# Minibinder mutations against an Accumulibacter PhoU domain-containing protein

Target, a PhoU domain-containing protein from Accumulibacter sp.: MSEHLGKQFDRELEPVRSRILQMGGLAETQLLAAIDAFSAGNVEAMQRVIGAGKAIDEAFNAILRQLITDMTENRRATSEALDIIRIARAIERVGDHTANIAKNVIYIVSGVDVRHAGAARKETQQA

Starting binder: VSFFRLDDDDDDDDDDDDEFRRRERRIEEQIERAKDDLRTAFRLFIEFERRYGGDDDNDEDVRRFFLRLARIEAL

Co-folded model of the target and the binder:
Amino acid sequence: MSEHLGKQFDRELEPVRSRILQMGGLAETQLLAAIDAFSAGNVEAMQRVIGAGKAIDEAFNAILRQLITDMTENRRATSEALDIIRIARAIERVGDHTANIAKNVIYIVSGVDVRHAGAARKETQQA
Amino acid sequence: VSFFRLDDDDDDDDDDDDEFRRRERRIEEQIERAKDDLRTAFRLFIEFERRYGGDDDNDEDVRRFFLRLARIEAL
Repeated sequence: MSEHLGKQFDRELEPVRSRILQMGGLAETQLLAAIDAFSAGNVEAMQRVIGAGKAIDEAFNAILRQLITDMTENRRATSEALDIIRIARAIERVGDHTANIAKNVIYIVSGVDVRHAGAARKETQQA
Repeated sequence: VSFFRLDDDDDDDDDDDDEFRRRERRIEEQIERAKDDLRTAFRLFIEFERRYGGDDDNDEDVRRFFLRLARIEAL
């Protein structure tokens, strides 16, 4: 009975497919949050955006480890693994850009606060 | 009269405003790059599903990602 299945690689794509979809959802949610926080100048929200980026990086690394294991054990064709890596890399770049957006917004808002604090500091340091 | 345009050499204030605007534009550029990378990820995922997906693939997840991307594009 099992010999009729042949020597086909079992599709181990369901766990990796699920990881890709989860990673993509995290990146979409993070980017939406970053755009909204940018429009609102909301530093607290941007700090949460940066924290969420770690989950994306962890998901990417988990995909890589899974693919390396699959290929080492001959459970996945190299071309499939490369296609999965290309998807995961594009999602990772979303997370990287989103984290940079958050850092730059925090810098701008903090720079505005420094300008106000600089004026207050001038008053204080007139001594 | 155009002589007062040389007062744009008070660039310390203009340079601070220019740096603020450059960073704001840089943020907007990074938003567009993030959108492009997300779009690329969706296109690659759709291609992967067509190449390796069986008849069991769930287009609901693909459609949800596309609708979220469309929502982001509208912002």

All structures here are computed, as is every judgment that binding rises, falls or stays level; nothing was measured.

Variant 1. I27T/R33D changes two residues in the binder's first helix: Ile27, which lies against target Phe38, Asn104 and Val105, and Arg33, which touches target His97. We'd expect binding on par with the starting binder, which remains the working design. Thr27 reaches target Phe38 and Ile101, and Asp33 still meets the histidine, so positive charge at 33 seems dispensable.

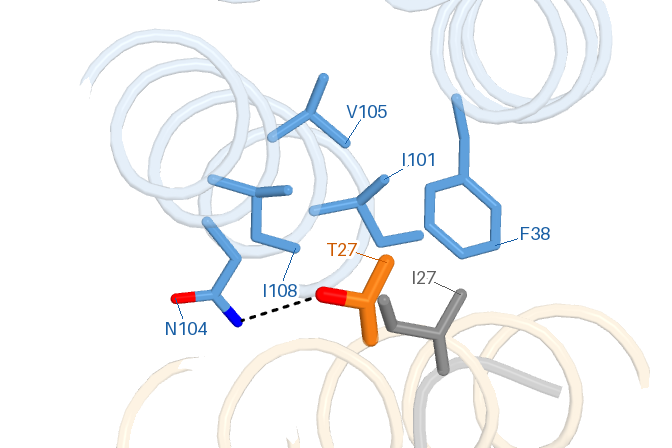
I27T beside target Phe38, Ile101, Asn104 and Val105, with the old side chain gray, the new one orange and target residues blue. In every panel, a dashed line is a polar contact in that particular model; some don't hold up in repeat predictions, and the text doesn't count them.

Variant 2. E24L/L38Y alters first-helix Glu24, which only grazes target Phe38 and Ile108, and Leu38, which contacts target Glu28 and Val94. With both mutations present, the binder's hold is predicted to tighten, and this becomes the working design. Leu24 settles against target Phe38. Tyr38 keeps the leucine's partners, adds target Gly24 and Ala27, and hydrogen-bonds to the Gly24 backbone. Glycine leaves room for a ring to approach the helix, and leucine suits an aromatic neighbor, so either mutation could contribute.

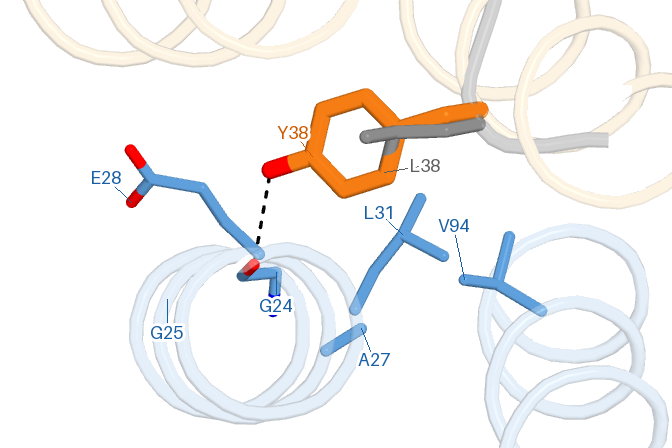
L38Y with target Gly24, Ala27, Glu28 and Val94.

Variant 3. F4L/L24M/D55P replaces Leu24, next to target Phe38, and loop residues Phe4 and Asp55, which have no lasting target contact. The result is modelled as binding about as tightly as the working design and is not kept. Met24 additionally reaches target Ile108, while both loop positions stay unengaged. Either hydrophobic side chain appears to serve at 24.

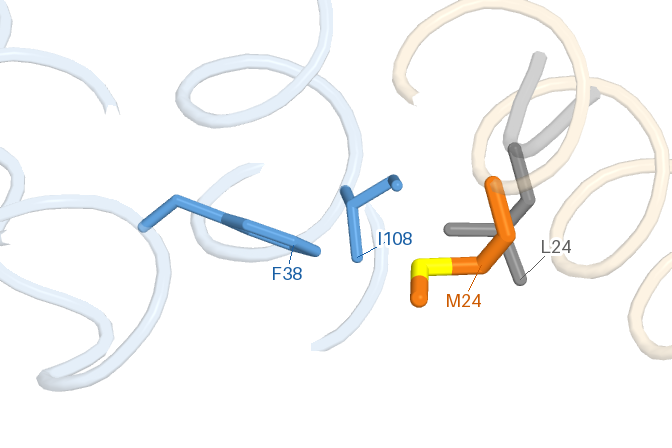
L24M with target Phe38 and Ile108.

Variant 4. E19W/G54E changes first-helix Glu19, which rests on target Tyr107, and loop Gly54, which brushes target Arg11. Bearing these mutations, the binder has essentially unchanged predicted strength, and the working design stays. Trp19 covers target Tyr107 and Ile108, and Glu54 only skims target Arg17. Extra hydrophobic surface at this end of the interface seems to add little.

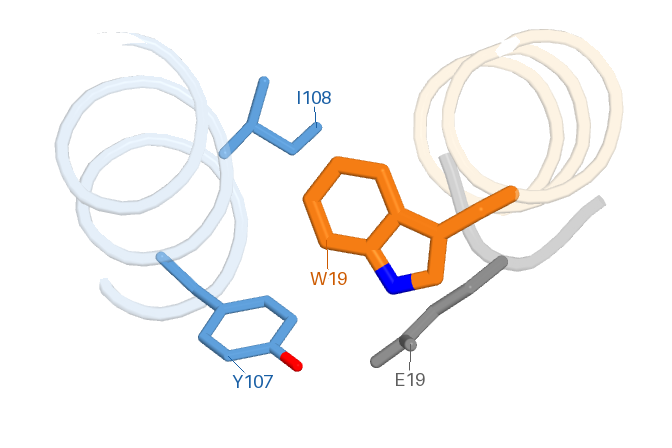
E19W with target Tyr107 and Ile108.

Variant 5. D12Y/E19V/F45L mutates the unengaged loop residue Asp12, Glu19 beside target Tyr107, and first-helix Phe45, which spans target Ile20, Leu21 and Ile87. Next to the working design, it is predicted to bind worse and is dropped. Tyr12 and Val19 find no steady partner, and Leu45 retains only target Ile87. The smaller side chain probably underfills this hydrophobic patch, though its effect is not isolated.

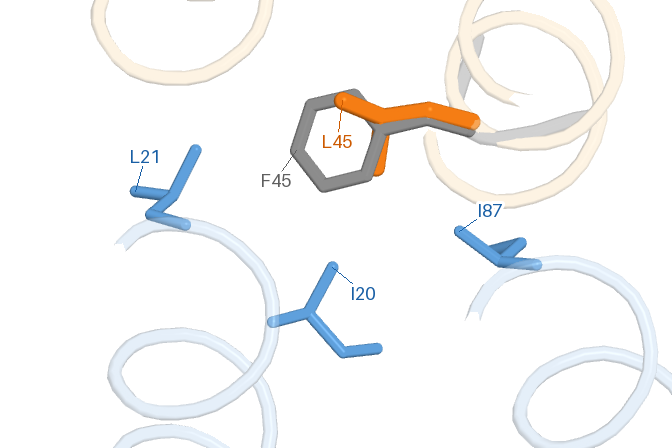
F45L with target Ile20, Leu21 and Ile87.

Variant 6. E19D/R33Y revisits Glu19 and Arg33, neighbors of target Tyr107 and His97 respectively. We'd expect binding to match the working design, which is retained. The shorter Asp19 hardly reaches its partner, while Tyr33 keeps the histidine contact. Both positions look permissive.

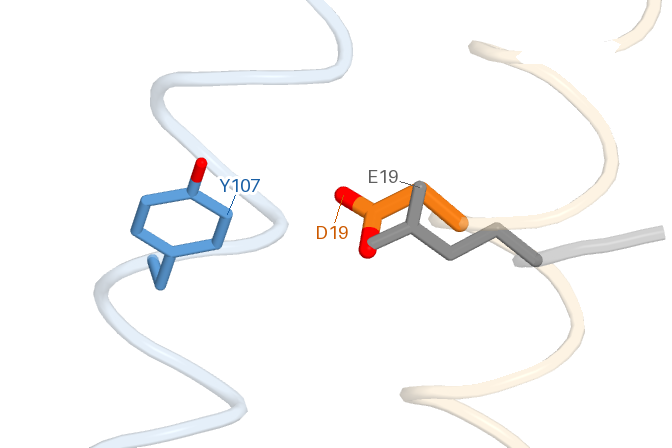
E19D with target Tyr107.

Variant 7. L24I/I27A/R68Y changes Leu24 and Ile27, both against target Phe38, and second-helix Arg68. The arginine lies over target Gly24 and Gly25, salt-bridges to target Glu28 and hydrogen-bonds to the target Leu21 backbone. The predicted hold stays level, and the mutations are not adopted. Ile24 adds target Ile108, Ala27 keeps only Phe38, and Tyr68 covers the same stretch of helix without the polar bonds. Those bonds may be worth little, as is common for solvent-exposed ones.

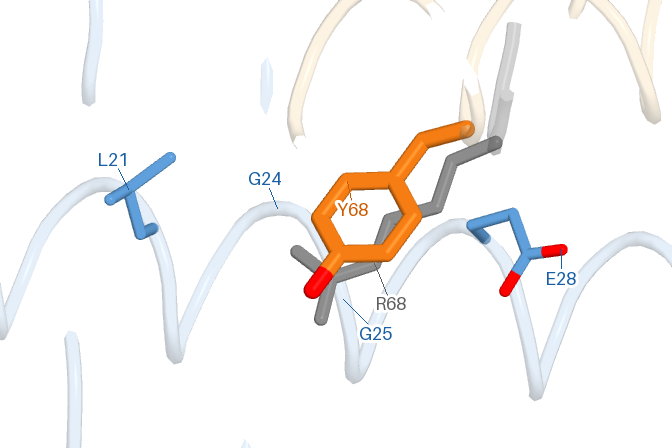
R68Y with target Leu21, Gly24, Gly25 and Glu28.

Variant 8. I27L/K35R replaces Ile27, against target Phe38, Asn104 and Val105, and first-helix Lys35, which has no steady partner. The result is a looser predicted binder than the working design and is discarded. Leu27 trades target Asn104 for Ile101, and Arg35 grazes target Leu31 and Ile35. The pose shifts, and binder Tyr38 and Arg68 both lose contact with target Gly24. Since threonine and alanine were tolerated at 27, leucine's shape may fit poorly, although Arg35 could also be responsible.

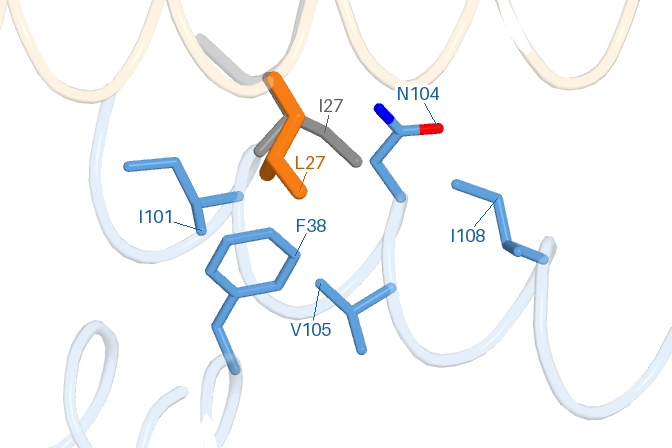
I27L with target Phe38, Ile101, Asn104 and Val105.

Variant 9. G54I/R68A changes Gly54, marginally near target Arg11, and Arg68, with its bonds to target Leu21 and Glu28. So mutated, the binder is predicted to bind with much the same strength, leaving the working design in place. Ile54 meets target Asp10, and Ala68 merely touches target Glu28. Again the arginine's bonds appear expendable.

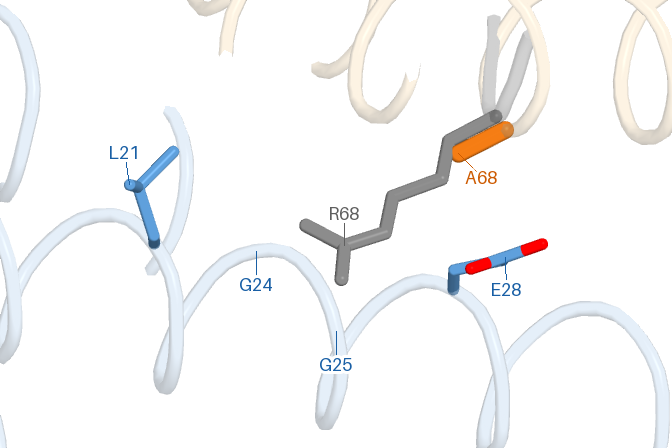
R68A with target Leu21, Gly24, Gly25 and Glu28.

Variant 10. R23E/Q30Y/R68Y alters Arg68 again, along with first-helix Arg23 and Gln30, which hydrogen-bond to target Asn104 and the target Ile101 backbone respectively. Compared with the working design, it is predicted to bind equally well and is not kept. The hydrogen bonds go, but Glu23 still lies along target Tyr107 and Ile108, Tyr30 along Asn100 and Ile101, and Tyr68 along Gly24, Gly25 and Glu28. Surface coverage may matter more here than polar pairing.

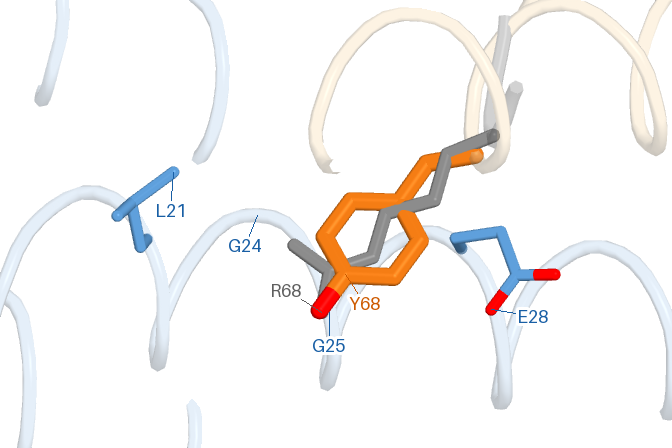
R68Y with target Leu21, Gly24, Gly25 and Glu28.

Variant 11. K35V/F45Y/F65M changes the unengaged Lys35, Phe45 on target Ile20, Leu21 and Ile87, and second-helix Phe65, which skims target Leu21 and Ile91. We'd expect weaker binding than the working design's, so it is set aside. Val35 brushes target Leu31, Met65 meets target Leu21, and Tyr45 keeps all the phenylalanine's partners. Binder Tyr38 and Arg68 lose contact with target Gly24. A hydroxyl in the hydrophobic patch could be costly, but the three mutations cannot be separated.

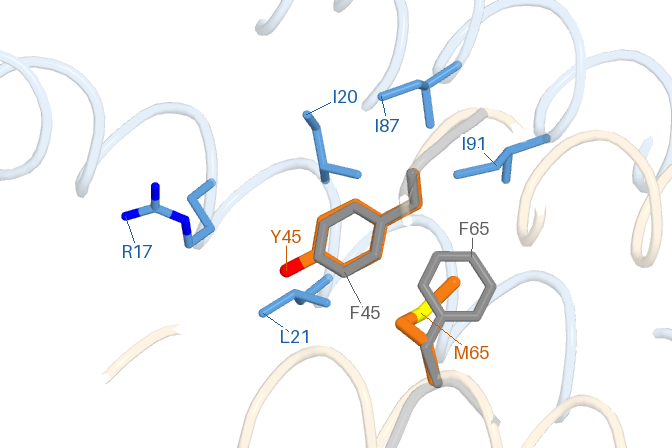
F45Y/F65M with target Ile20, Leu21, Ile87 and Ile91.

Variant 12. R33A/A41L/E49P changes three first-helix residues: Arg33 by target His97, Ala41 against target Ile91, and Glu49, salt-bridged to target Arg17. With these present, the predicted hold loosens drastically, and the variant is rejected. No reliable bound arrangement emerges, so there are no contacts to explain the result. Leucine may crowd a space suited to alanine, and proline may disrupt the helix.

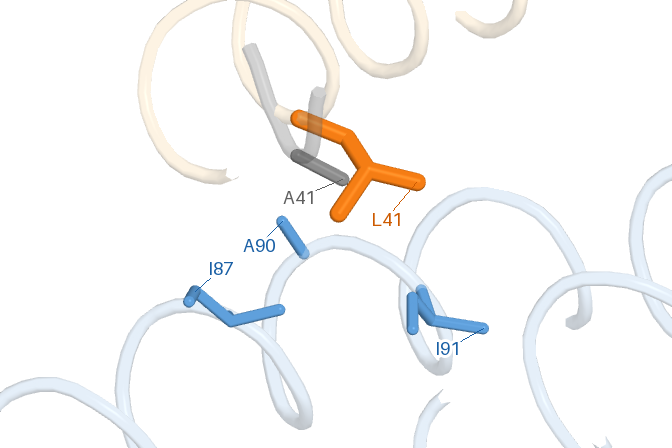
A41L with target Ile87, Ala90 and Ile91.

Variant 13. E49V/D57E/R68A replaces Glu49 and Arg68, salt-bridged to target Arg17 and Glu28 respectively, and loop Asp57, which grazes target Arg11. The result is a tighter predicted binder and becomes the working design. Val49 scarcely reaches target Arg17, Glu57 has no steady partner, and Ala68 touches target Glu28. Meanwhile, binder Phe48 now lies against target Arg17, and binder Asp59 salt-bridges to it. R68A brought no gain in variant 9, so this rearrangement is the likelier explanation.

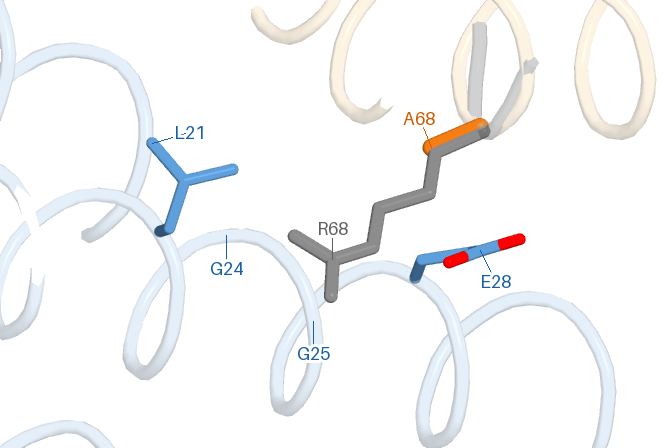
R68A with target Leu21, Gly24, Gly25 and Glu28.

Variant 14. F3L/Y38Q changes loop Phe3, on target Gly41, and Tyr38, which hydrogen-bonds to the target Gly24 backbone and contacts target Glu28 and Val94. Bearing these mutations, the binder is predicted to bind far less strongly, and the working design stands. Leu3 disengages, and Gln38 keeps only target Val94. Losing the tyrosine's ring and hydrogen bond is the likely main cost, though F3L may contribute.

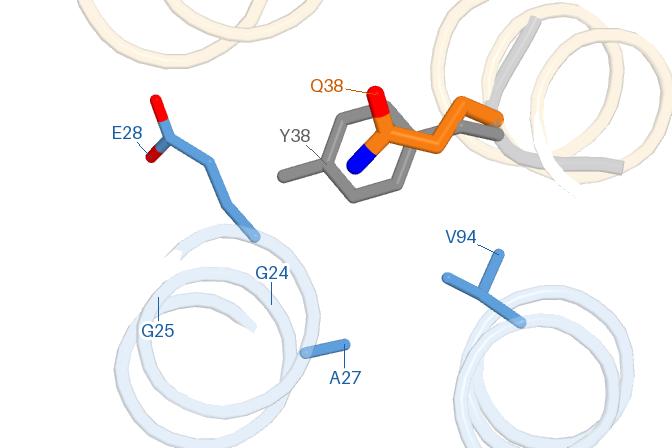
Y38Q with target Gly24, Glu28 and Val94.

Variant 15. I27L/F48V/Y52H alters Ile27, beside target Phe38, and two first-helix aromatics. Phe48 contacts target Arg17, Glu80, Ile84 and Ile87, while Tyr52 touches target Glu80 and hydrogen-bonds to target Asp83. Next to the working design, predicted binding is worse, and the variant is dropped. Val48 retains only target Ile87, His52 bonds to Glu80 but loses Asp83, and Leu27 again swaps Asn104 for Ile101. Smaller side chains probably leave gaps, though I27L also appeared in an earlier weaker variant.

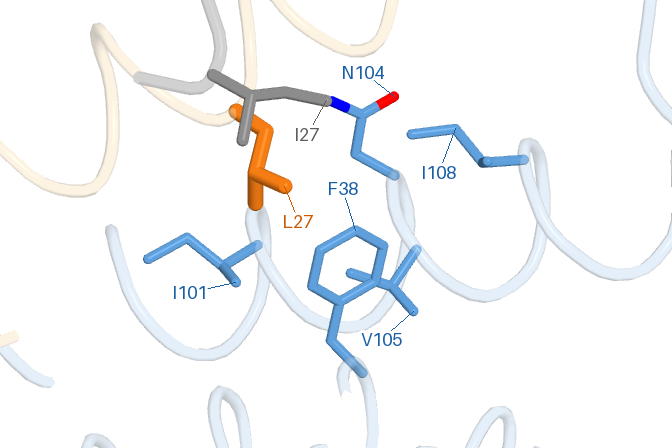
I27L with target Phe38, Ile101, Asn104 and Val105.

Variant 16. F3Y/D61E changes Phe3, on target Gly41, and second-helix Asp61, which touches target Leu21 and salt-bridges to target Arg17. We'd expect weaker binding, so the working design is retained. Tyr3 loses its contact. Glu61 still touches both partners but gives up the salt bridge and approaches target Glu14, suggesting that the extra length brings like charges together.

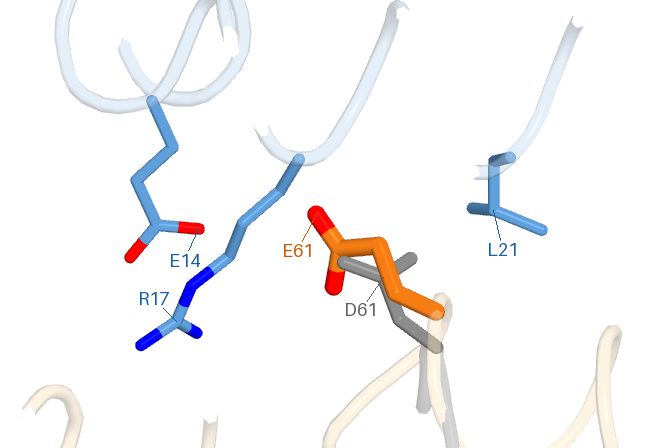
D61E with target Glu14, Arg17 and Leu21.

Variant 17. E19R/F20D/Y38S replaces Glu19, faintly touching target Tyr107, first-helix Phe20, on target Ile108, and Tyr38, bonded to the target Gly24 backbone. With all three present, the predicted hold loosens greatly, and none is kept. Arg19 has no steady partner, Asp20 hardly reaches target Ile108, and Ser38 only brushes target Val94. Serine is probably too short to replace tyrosine, and aspartate is a poor match for a hydrophobic neighbor.

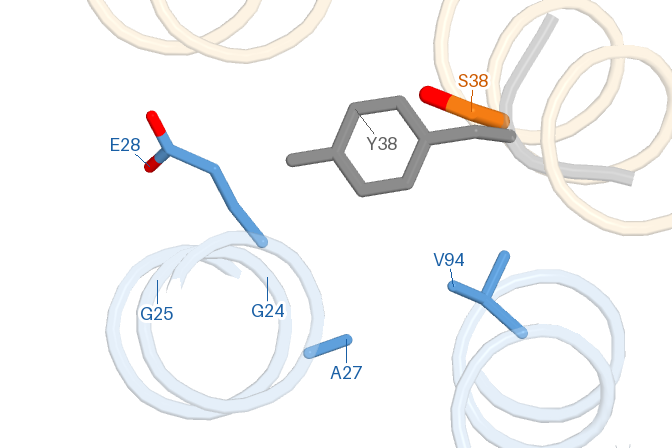
Y38S with target Gly24, Glu28 and Val94.

Variant 18. R33K/D59E changes Arg33, against target His97, and loop Asp59, salt-bridged to target Arg17. The result is a looser predicted binder than the working design and is not adopted. Lys33 keeps its contact, but Glu59 disengages. Binder Phe48 and Asp61 also stop nestling against target Arg17, although binder Asn58 gains a hydrogen bond to it. Given the earlier tolerance at 33, disturbance around target Arg17 is the likelier cause.

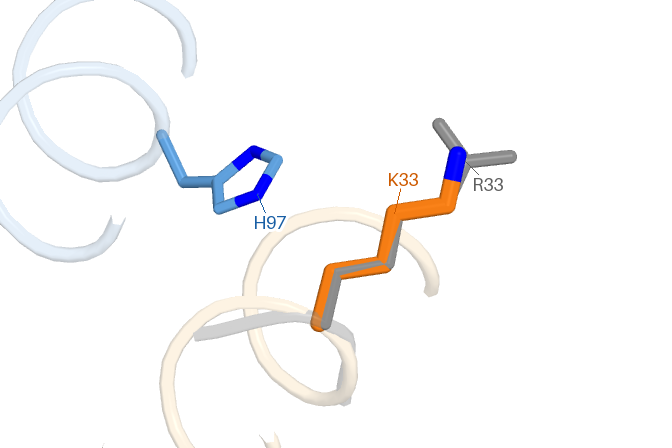
R33K with target His97.

The best design is variant 13, carrying E24L/L38Y/E49V/D57E/R68A relative to the start. It is predicted to bind far better than the starting binder, with a confidently modelled interface.

Final binder: VSFFRLDDDDDDDDDDDDEFRRRLRRIEEQIERAKDDYRTAFRLFIEFVRRYGGDDENDEDVRRFFLALARIEAL

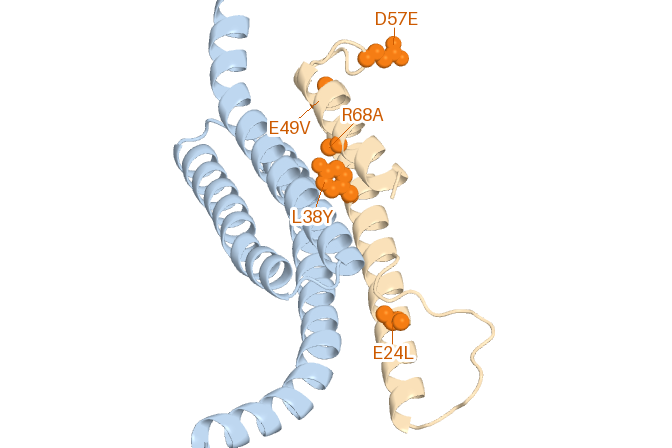
The final complex, with the target pale blue, the binder pale orange and side chains that differ from the start as orange spheres.

The predictions favor a long binder helix laid across the target's helices, although every variant combined mutations, so individual preferences remain inferences. The best-supported choice is tyrosine at binder position 38, covering target Glu28 and Val94 and bonding to the target Gly24 backbone. Binder Phe45 and Phe48 fill the hydrophobic surface around target Ile87, with Tyr52 bonding to target Asp83. At the other end, hydrophobic binder residues at 20, 24, 27 and 31 cover target Ile35, Phe38, Ile101 and Ile108, and binder Phe3 rests on target Gly41. Target Arg17 appears best served by short aspartates at binder positions 59 and 61.

Binder positions 19, 23, 30, 33 and 68 accept varied side chains, and the original salt bridges from 49 and 68 seem unnecessary. The predictions argue against shrinking the interface aromatics, adding a hydroxyl at 45 or lengthening the two aspartates. Leucine at 27, bulk at 41 and proline at 49 also appear only in variants with weaker predicted binding.